Biochemist: The target is an HPr-rel-A system PqqD family protein from Gammaproteobacteria.

Target sequence: MDDSERLPRRAVLARLAISESGFVFDPTTGHSFIVNETGLVVLRRLQAGSPMRDLIVTLQDDYDAAPAELERDVLEFVGSLRKLVDAQ

Starting nanobody, numbered sequentially: QVQLVESGGGLVQAGGSLRLSCAASGFTGPIYTMAWYRQAPGKEREWVAAIIVESGTTRYADSVKGRFTISRDNAKNTVYLQMNSLKPEDTAVYYCNVLEIENPYMLLAYWGQGTQVTVSA

Co-folded model of the target and the binder:
């Protein structure tokens, strides 16, 4: 399954208002949510165009979480993000 | 559909007490925290108290410690704020806040519409 089937489009990611503290607002849908430090790293890397696989590998090097659990958590986060930013 | 319904606000003389309630419904995921915030006219919204649902741990802003108590009814998903020894500077709209766990990296934030507390000198 490639990135285009899992990720929000680059333009959708670019519209998000993201604070340094992890508060995120989507002006199109009106949804807001809070991301933790790991979530903010993921979100910023996706905004910059990082392929999801490269991002996951980098996080696995930097974090002590079990590699399979970290991959699952990232995929779950991206799925949630896509649902939240879908226009009706 | 998520709903937060606050109640219990009103007018009270300094030194008095009020109990706020926030009934939370419509959540499909686990709740991480329930909290109270307040906003006085011309000021930014400020955090007042929070309870971590899983552990029952409570935390308070310094300005309310010893006077306010946050508590929760697990069976009803209702959070309370018992406000004692009220001061005029406690006058504000009080907002219920719930953080729902969406996934390990993300919390969804929900807010009530607020209930007015007015403390007269």
């Amino acid at each position: 399954m490639d990135d285009s089937e899992r990720l929000p489009r680059r333009a959708v990611l670019a519209r998000l208002a993201i604070s340094e503290s992890g508060f995120v607002f989507d002006p199109t849908t009106g949804h807001s949510f809070i991301v933790n430090e790991t979530g903010l790293v993921v979100l910023r890397r996706l905004q910059a165009g990082s392929p999801m696989r490269d991002l996951i590998v980098t996080l696995q090097d930097d974090y002590d979480a079990a590699p399979a659990e970290l991959e699952r958590d990232v995929l779950e986060f991206v799925g949630s993000l896509r649902k939240l930013v879908d226009a009706q | 559909q998520v709903q937060l319904v606050e109640s219990g606000g009103g007018l009270v003389q300094a030194g008095g007490s009020l109990r706020l309630s926030c009934a939370a419904s419509g959540f499909t995921g686990p709740i991480y925290t329930m909290a109270w915030y307040r906003q006085a006219p011309g000021k930014e919204r400020e955090w007042v108290a929070a309870i971590i649902v899983e552990s029952g741990t409570t935390r308070y802003a310094d300005s309310v410690k010893g006077r306010f108590t946050i508590s929760r009814d697990n069976a009803k998903n209702t959070v309370y704020l018992q406000m004692n020894s009220l001061k005029p500077e406690d006058t504000a709209v009080y907002y219920c806040n719930v953080l729902e766990i969406e996934n390990p990296y993300m919390l969804l934030a929900y807010w009530g519409q607020g209930t007015q507390v007015t403390v007269s000198a």

Structural biologist: Every structure and binding outcome here is a computed prediction rather than a measurement.

Biochemist: In the first round, is L99I/Y105N/L107A/L108Y, in the binder's CDR3 loop, likely to hurt the interaction?

Structural biologist: Yes, it likely hurts badly. Originally, Leu99 and Leu108 rest against the target's Ile34 and Leu84, Leu107 hydrogen-bonds to Ile34 backbone to backbone, and Tyr105 lies against target helices. The variant has no reliable pose, and no single substitution can be blamed.

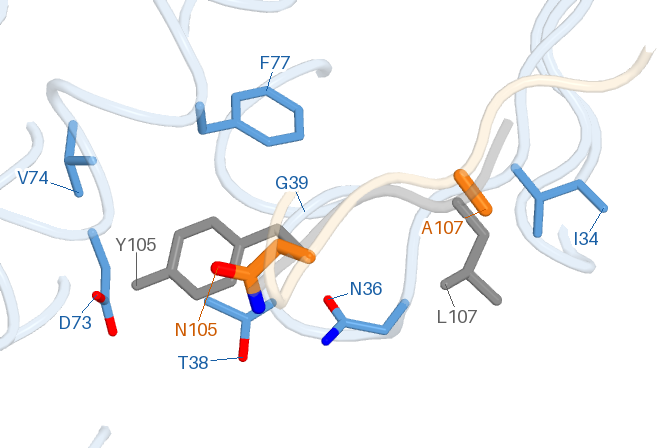
Y105N and L107A near the target's Ile34, Asn36 and Phe77, with old side chains gray, new ones orange and target residues blue. These views use one predicted model apiece and draw its polar contacts as dashes; a bond that most other predictions lack is treated as absent in the text.

Biochemist: N103K/Y105W/L107I/L108Q: keep or toss?

Structural biologist: Toss; predicted binding falls sharply. In the template, our best design so far, Asn103 touches the target's Glu76 and Phe77 and hydrogen-bonds to Ser80. Lysine may fit that spot poorly, but the variant's placement is too uncertain to tell.

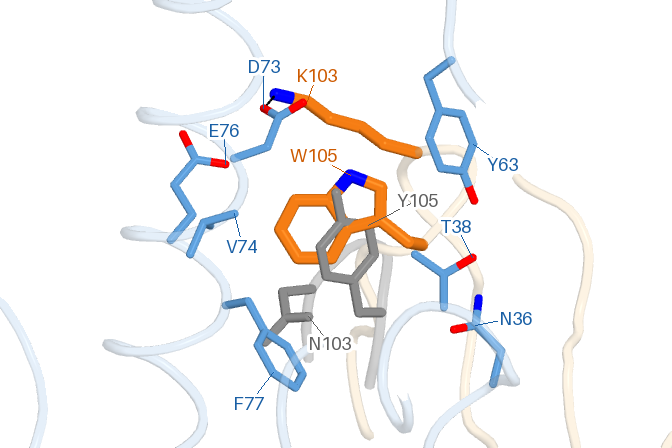
Y105W and N103K with the target's Asp73, Glu76 and Phe77.

Biochemist: With Y105D alone, would the binder hold on more firmly?

Structural biologist: No, far less firmly, by prediction. Tyr105 shares a backbone hydrogen bond with the target's Asn36 and also contacts Thr38, Gly39, Asp73, Val74 and Phe77. Aspartate yields no dependable pose, probably because it puts a short, negative side chain on a partly nonpolar patch beside Asp73.

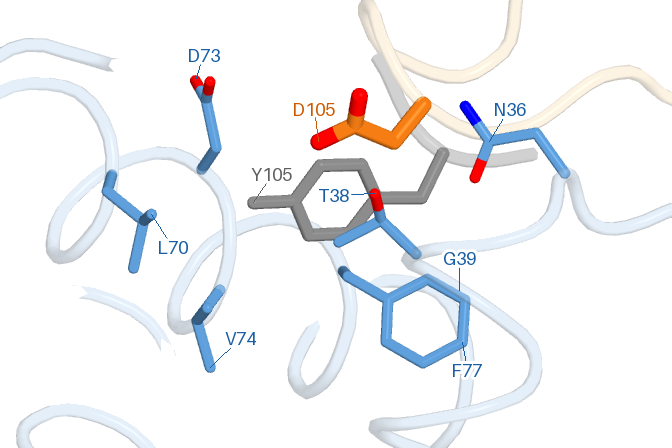
Y105D laid onto the template's pose, near the target's Asp73, Val74 and Phe77.

Biochemist: Is N103S likely to weaken the interaction?

Structural biologist: Yes, it likely does. Serine only grazes the target's Glu76, Phe77 and Ser80, and asparagine's hydrogen bond to Ser80 disappears. The shorter side chain seems unable to reach the helix properly.

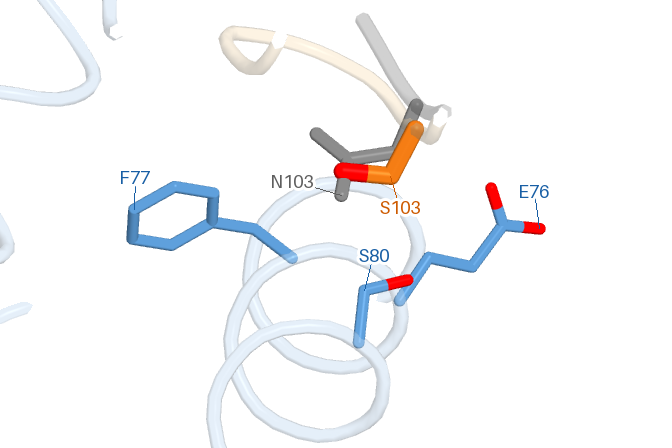
N103S beside the target's Glu76, Phe77 and Ser80.

Biochemist: Keep or toss N103K/M106L/L107M?

Structural biologist: Toss; computed binding is much worse. The template's Met106 nestles among the target's Phe33, Phe77, Ser80, Leu81 and Leu84, a largely hydrophobic site. Branched leucine might suit it less, but with three changes and no trustworthy pose, that is conjecture.

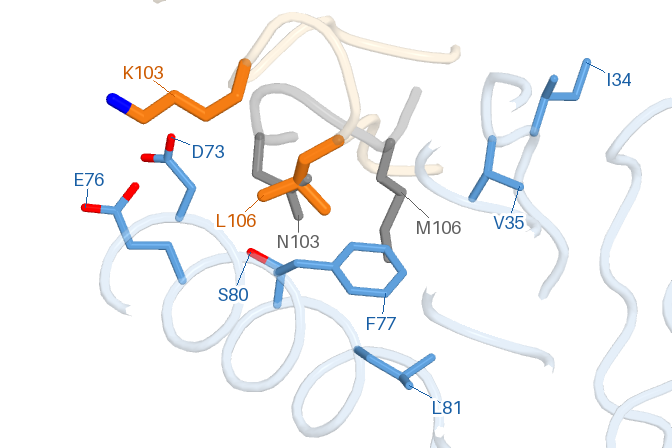
M106L and N103K near the target's Phe77, Ser80 and Leu81.

Biochemist: Would P104T/Y105E/L107W give a firmer hold?

Structural biologist: No, a far weaker one is predicted, without a credible pose. The template's Pro104 touches the target's Asp73 and hydrogen-bonds through its backbone to Asn36. Glutamate at 105 may share aspartate's charge problem, though it isn't isolated here.

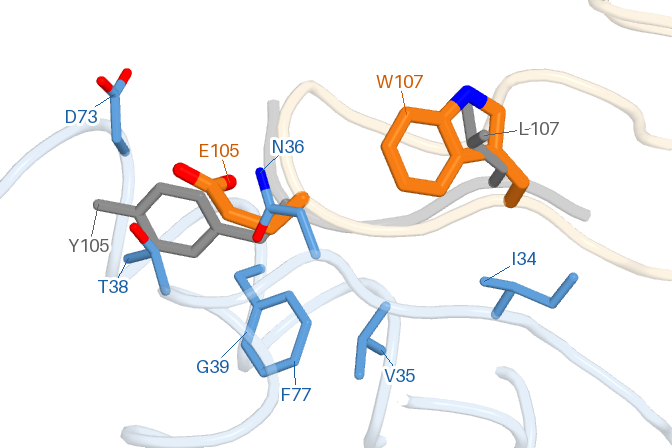
Y105E and L107W near the target's Ile34, Asn36 and Asp73.

Biochemist: Should we expect L99G to hurt?

Structural biologist: Yes, predicted binding drops. Leu99 covers Ile34 on a target strand, whereas glycine makes no lasting contact. The binder's Ala109 now touches Ile34, but Tyr105 stops packing against Asn36. Leucine's hydrophobic cover appears useful.

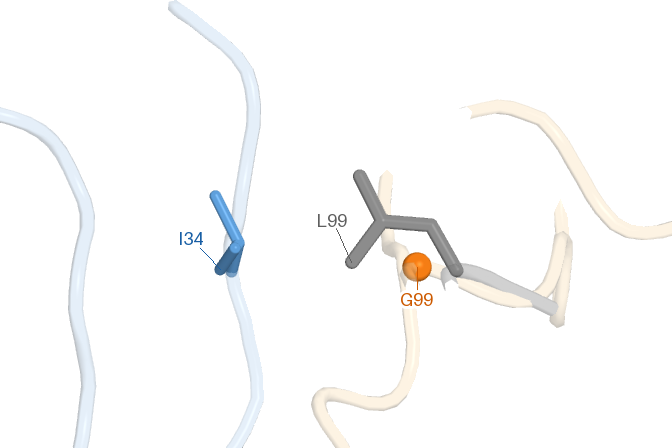
L99G beside the target's Ile34.

Biochemist: What about E102D/Y105R/L108Y, keep or toss?

Structural biologist: Toss; modelled binding worsens greatly. The template's Glu102 hydrogen-bonds to the target's Ser80, which shorter aspartate might struggle to reach. No convincing pose emerges to test that idea.

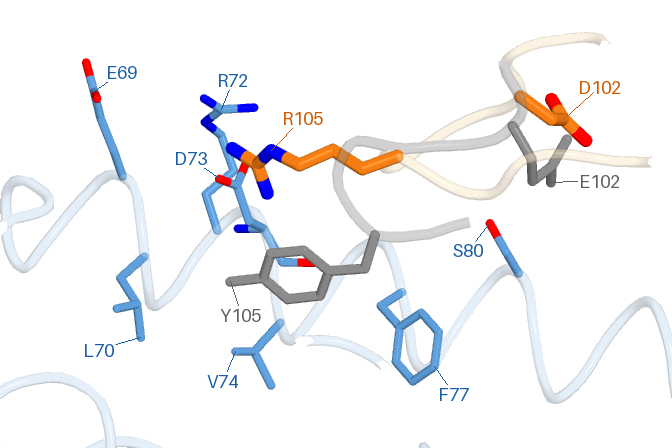
Y105R and E102D laid onto the template's pose, near the target's Asp73, Phe77 and Ser80.

Biochemist: Would Y105R by itself grip more firmly?

Structural biologist: No, much less firmly in the prediction, again with no reliable pose. Arginine might seem a partner for the target's Asp73, yet both charges fare badly here. I infer that tyrosine's nonpolar contact with Val74 and Phe77 matters more.

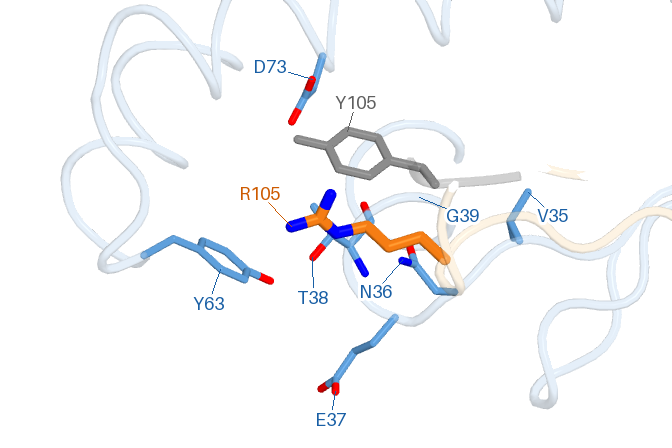
Y105R laid onto the template's pose, near the target's Asn36, Thr38 and Asp73.

Biochemist: Is L107P likely to harm binding?

Structural biologist: Yes, severe harm is predicted, and the pose becomes uncertain. Leu107 pairs its backbone with the target's Ile34. Proline lacks an amide hydrogen and restricts the backbone, so it probably disrupts that pairing.

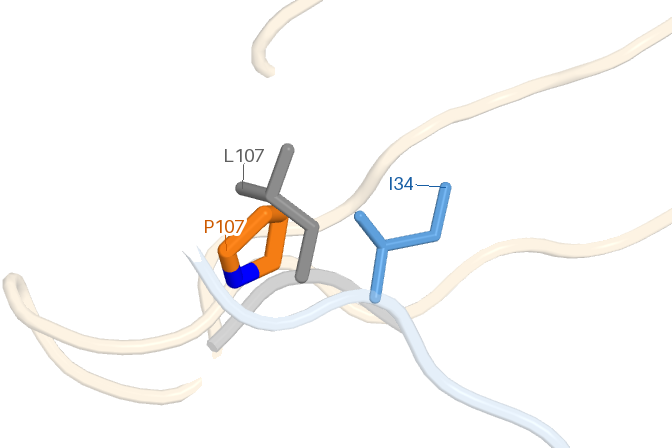
L107P laid onto the template's pose, beside the target's Ile34.

Biochemist: E102R/P104A/Y105M/L108V: keep or toss?

Structural biologist: Keep; predicted binding improves, making this the template. Met105 retains the backbone bond to the target's Asn36 and most of tyrosine's packing, plausibly because it is flexible and nonpolar. Ala104 and Val108 preserve their predecessors' contacts. Arg102 touches the target's Ser80 without the hydrogen bond, and Ala109 gains contact with Ser32. No one substitution can claim the credit.

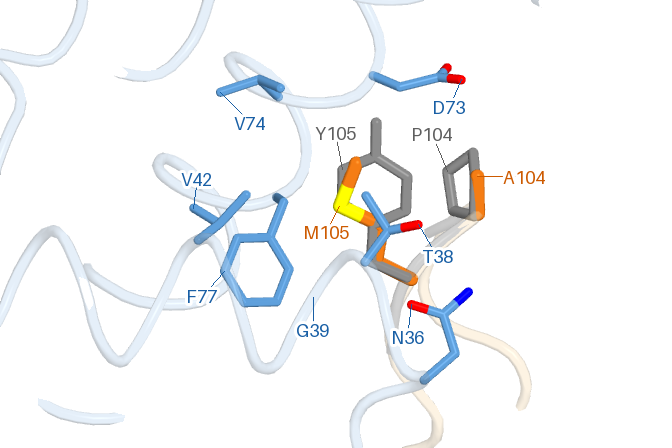
Y105M and P104A with the target's Asn36, Asp73, Val74 and Phe77.

Biochemist: Would adding A109I tighten the hold?

Structural biologist: Yes, the computed hold is firmer, so it joins the template. Ala109 touches only the target's Ser32, with a hydrogen bond between backbones. Isoleucine keeps both interactions and also reaches Phe23, Phe33 and Ile34. It probably covers hydrophobic strand surface that alanine leaves open.

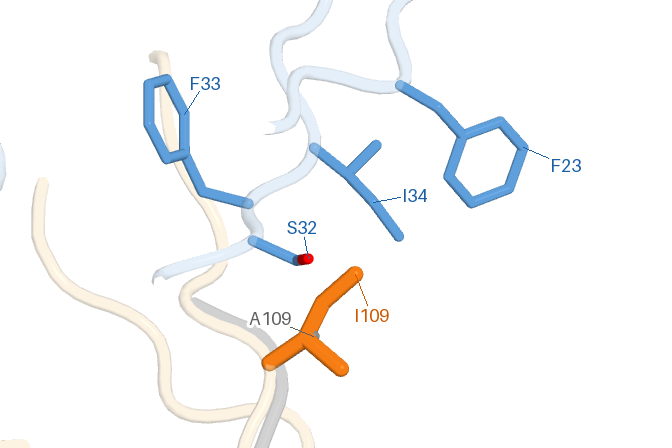
A109I against the target's Phe23, Ser32, Phe33 and Ile34.

Biochemist: Is L99F/L107F/V108L likely to hurt?

Structural biologist: Yes, it likely hurts a great deal. Yet Phe99 still touches the target's Ile34, Phe107 keeps the backbone bond to it, and Leu108 still meets Leu84. These contacts don't explain the loss.

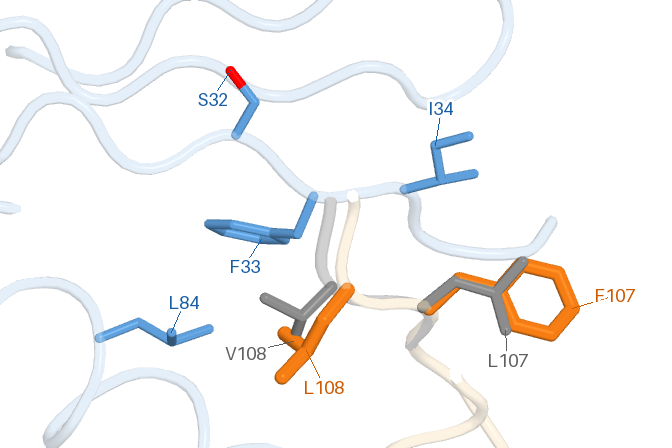
V108L and L107F near the target's Phe33, Ile34 and Leu84.

Biochemist: Do we keep or toss L107M/V108L/I109L?

Structural biologist: Toss; predicted binding declines. Positions 107 and 108 keep their contacts, but Leu109 misses the target's Phe33 and Met105 loses packing against Asn36. Isoleucine's shape may suit the strand better, though the accompanying substitutions cloud that reading.

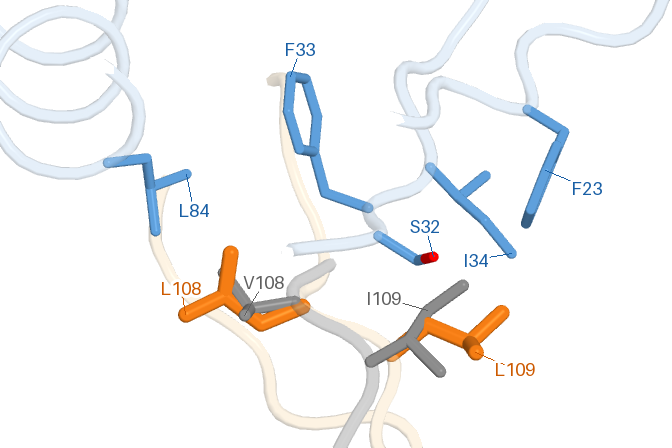
I109L and V108L near the target's Phe23, Phe33 and Leu84.

Biochemist: With G29N/T33S/R102W, would the binder hold more firmly?

Structural biologist: Yes, more firmly by prediction, and all three enter the template. Arg102 only brushes the target's Ser80 and Leu84, while tryptophan's broad ring lies against both and Lys83. That is the likeliest explanation, since binder positions 29 and 33, in CDR1, make no stable contact before or after. Indirect effects from them remain possible.

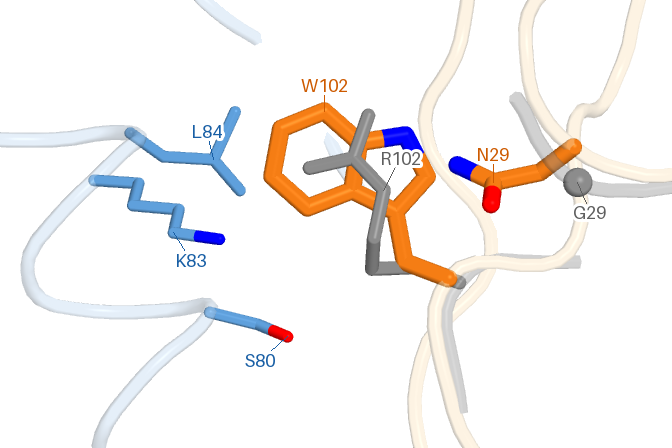
R102W and G29N, with the target's Ser80, Lys83 and Leu84.

Biochemist: Is N103V/M105W/M106I likely to damage the interaction?

Structural biologist: Yes, the predicted damage is large. Trp105 adds contacts with the target's Val42 and Leu70, but Val103 cannot make asparagine's hydrogen bond to Ser80, Ile106 loses Ser80 and Leu81, and Ala104 loses its bond to Asn36. Extra contact at one position apparently cannot offset the losses around it.

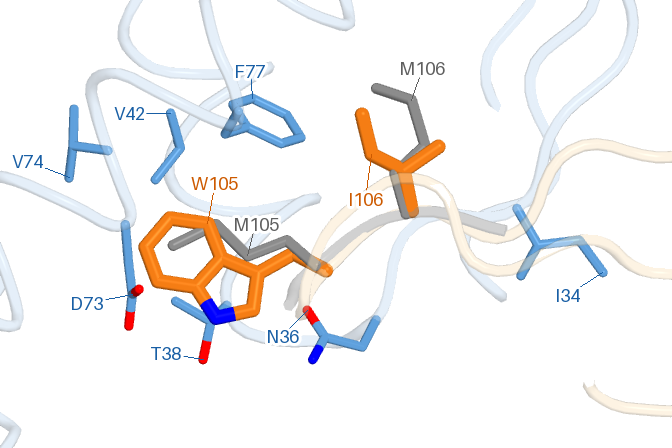
M105W and M106I near the target's Asn36, Val42 and Phe77.

Biochemist: L99I/M105K/I109V: keep or toss?

Structural biologist: Toss; expected binding is far worse. Ile99 scarcely reaches the target's Ile34, Lys105 loses Asp73 and Val74, and Val109 loses Phe23 and Phe33. The backbone bonds at 105 and 109 survive, suggesting they are insufficient without side-chain packing.

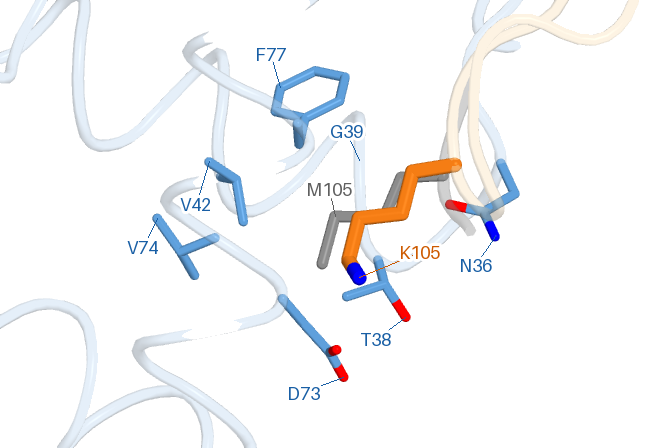
M105K near the target's Asn36, Asp73, Val74 and Phe77.

Biochemist: Which design comes out best overall?

Structural biologist: The one carrying G29N/T33S/E102W/P104A/Y105M/L108V/A109I. Its modelled interface is confident, and its predicted binding is far better than the starting design's.

Final sequence: QVQLVESGGGLVQAGGSLRLSCAASGFTNPIYSMAWYRQAPGKEREWVAAIIVESGTTRYADSVKGRFTISRDNAKNTVYLQMNSLKPEDTAVYYCNVLEIWNAMMLVIYWGQGTQVTVSA

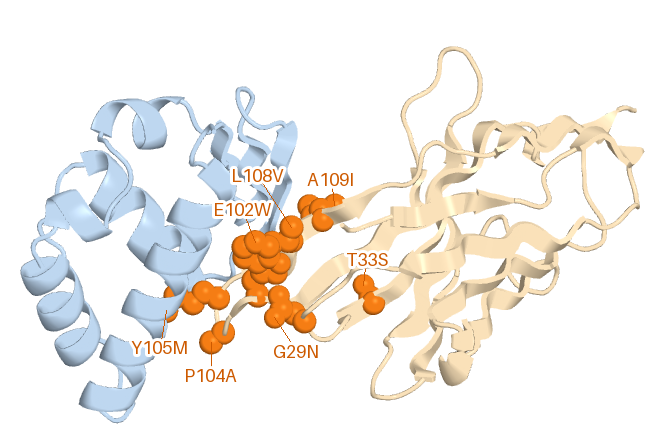
The final complex, with the target pale blue, the binder pale orange and side chains that differ from the start as orange spheres.

Biochemist: So what does this target want from a binder?

Structural biologist: The predictions favor a CDR3 that combines backbone hydrogen bonds with well-fitted hydrophobic side chains. Binder positions 104 and 105 bond to the target's Asn36, 107 to Ile34, and 109 to Ser32. On the target's strands, Leu99 covers Ile34, and Ile109 reaches Phe23 and Phe33.

Along the helices, the favored binder has Trp102 against Ser80, Lys83 and Leu84, Asn103 bonding to Ser80, and Val108 beside Leu84. Position 105 suits an uncharged, largely nonpolar side chain such as methionine, while Met106 sits among the target's Phe33, Phe77, Leu81 and Leu84.

The predictions argue against charge at 105, proline at 107, and shrinking 99, 103 or 109. Even swaps between similar hydrophobic residues deserve caution, although that evidence comes from combined substitutions.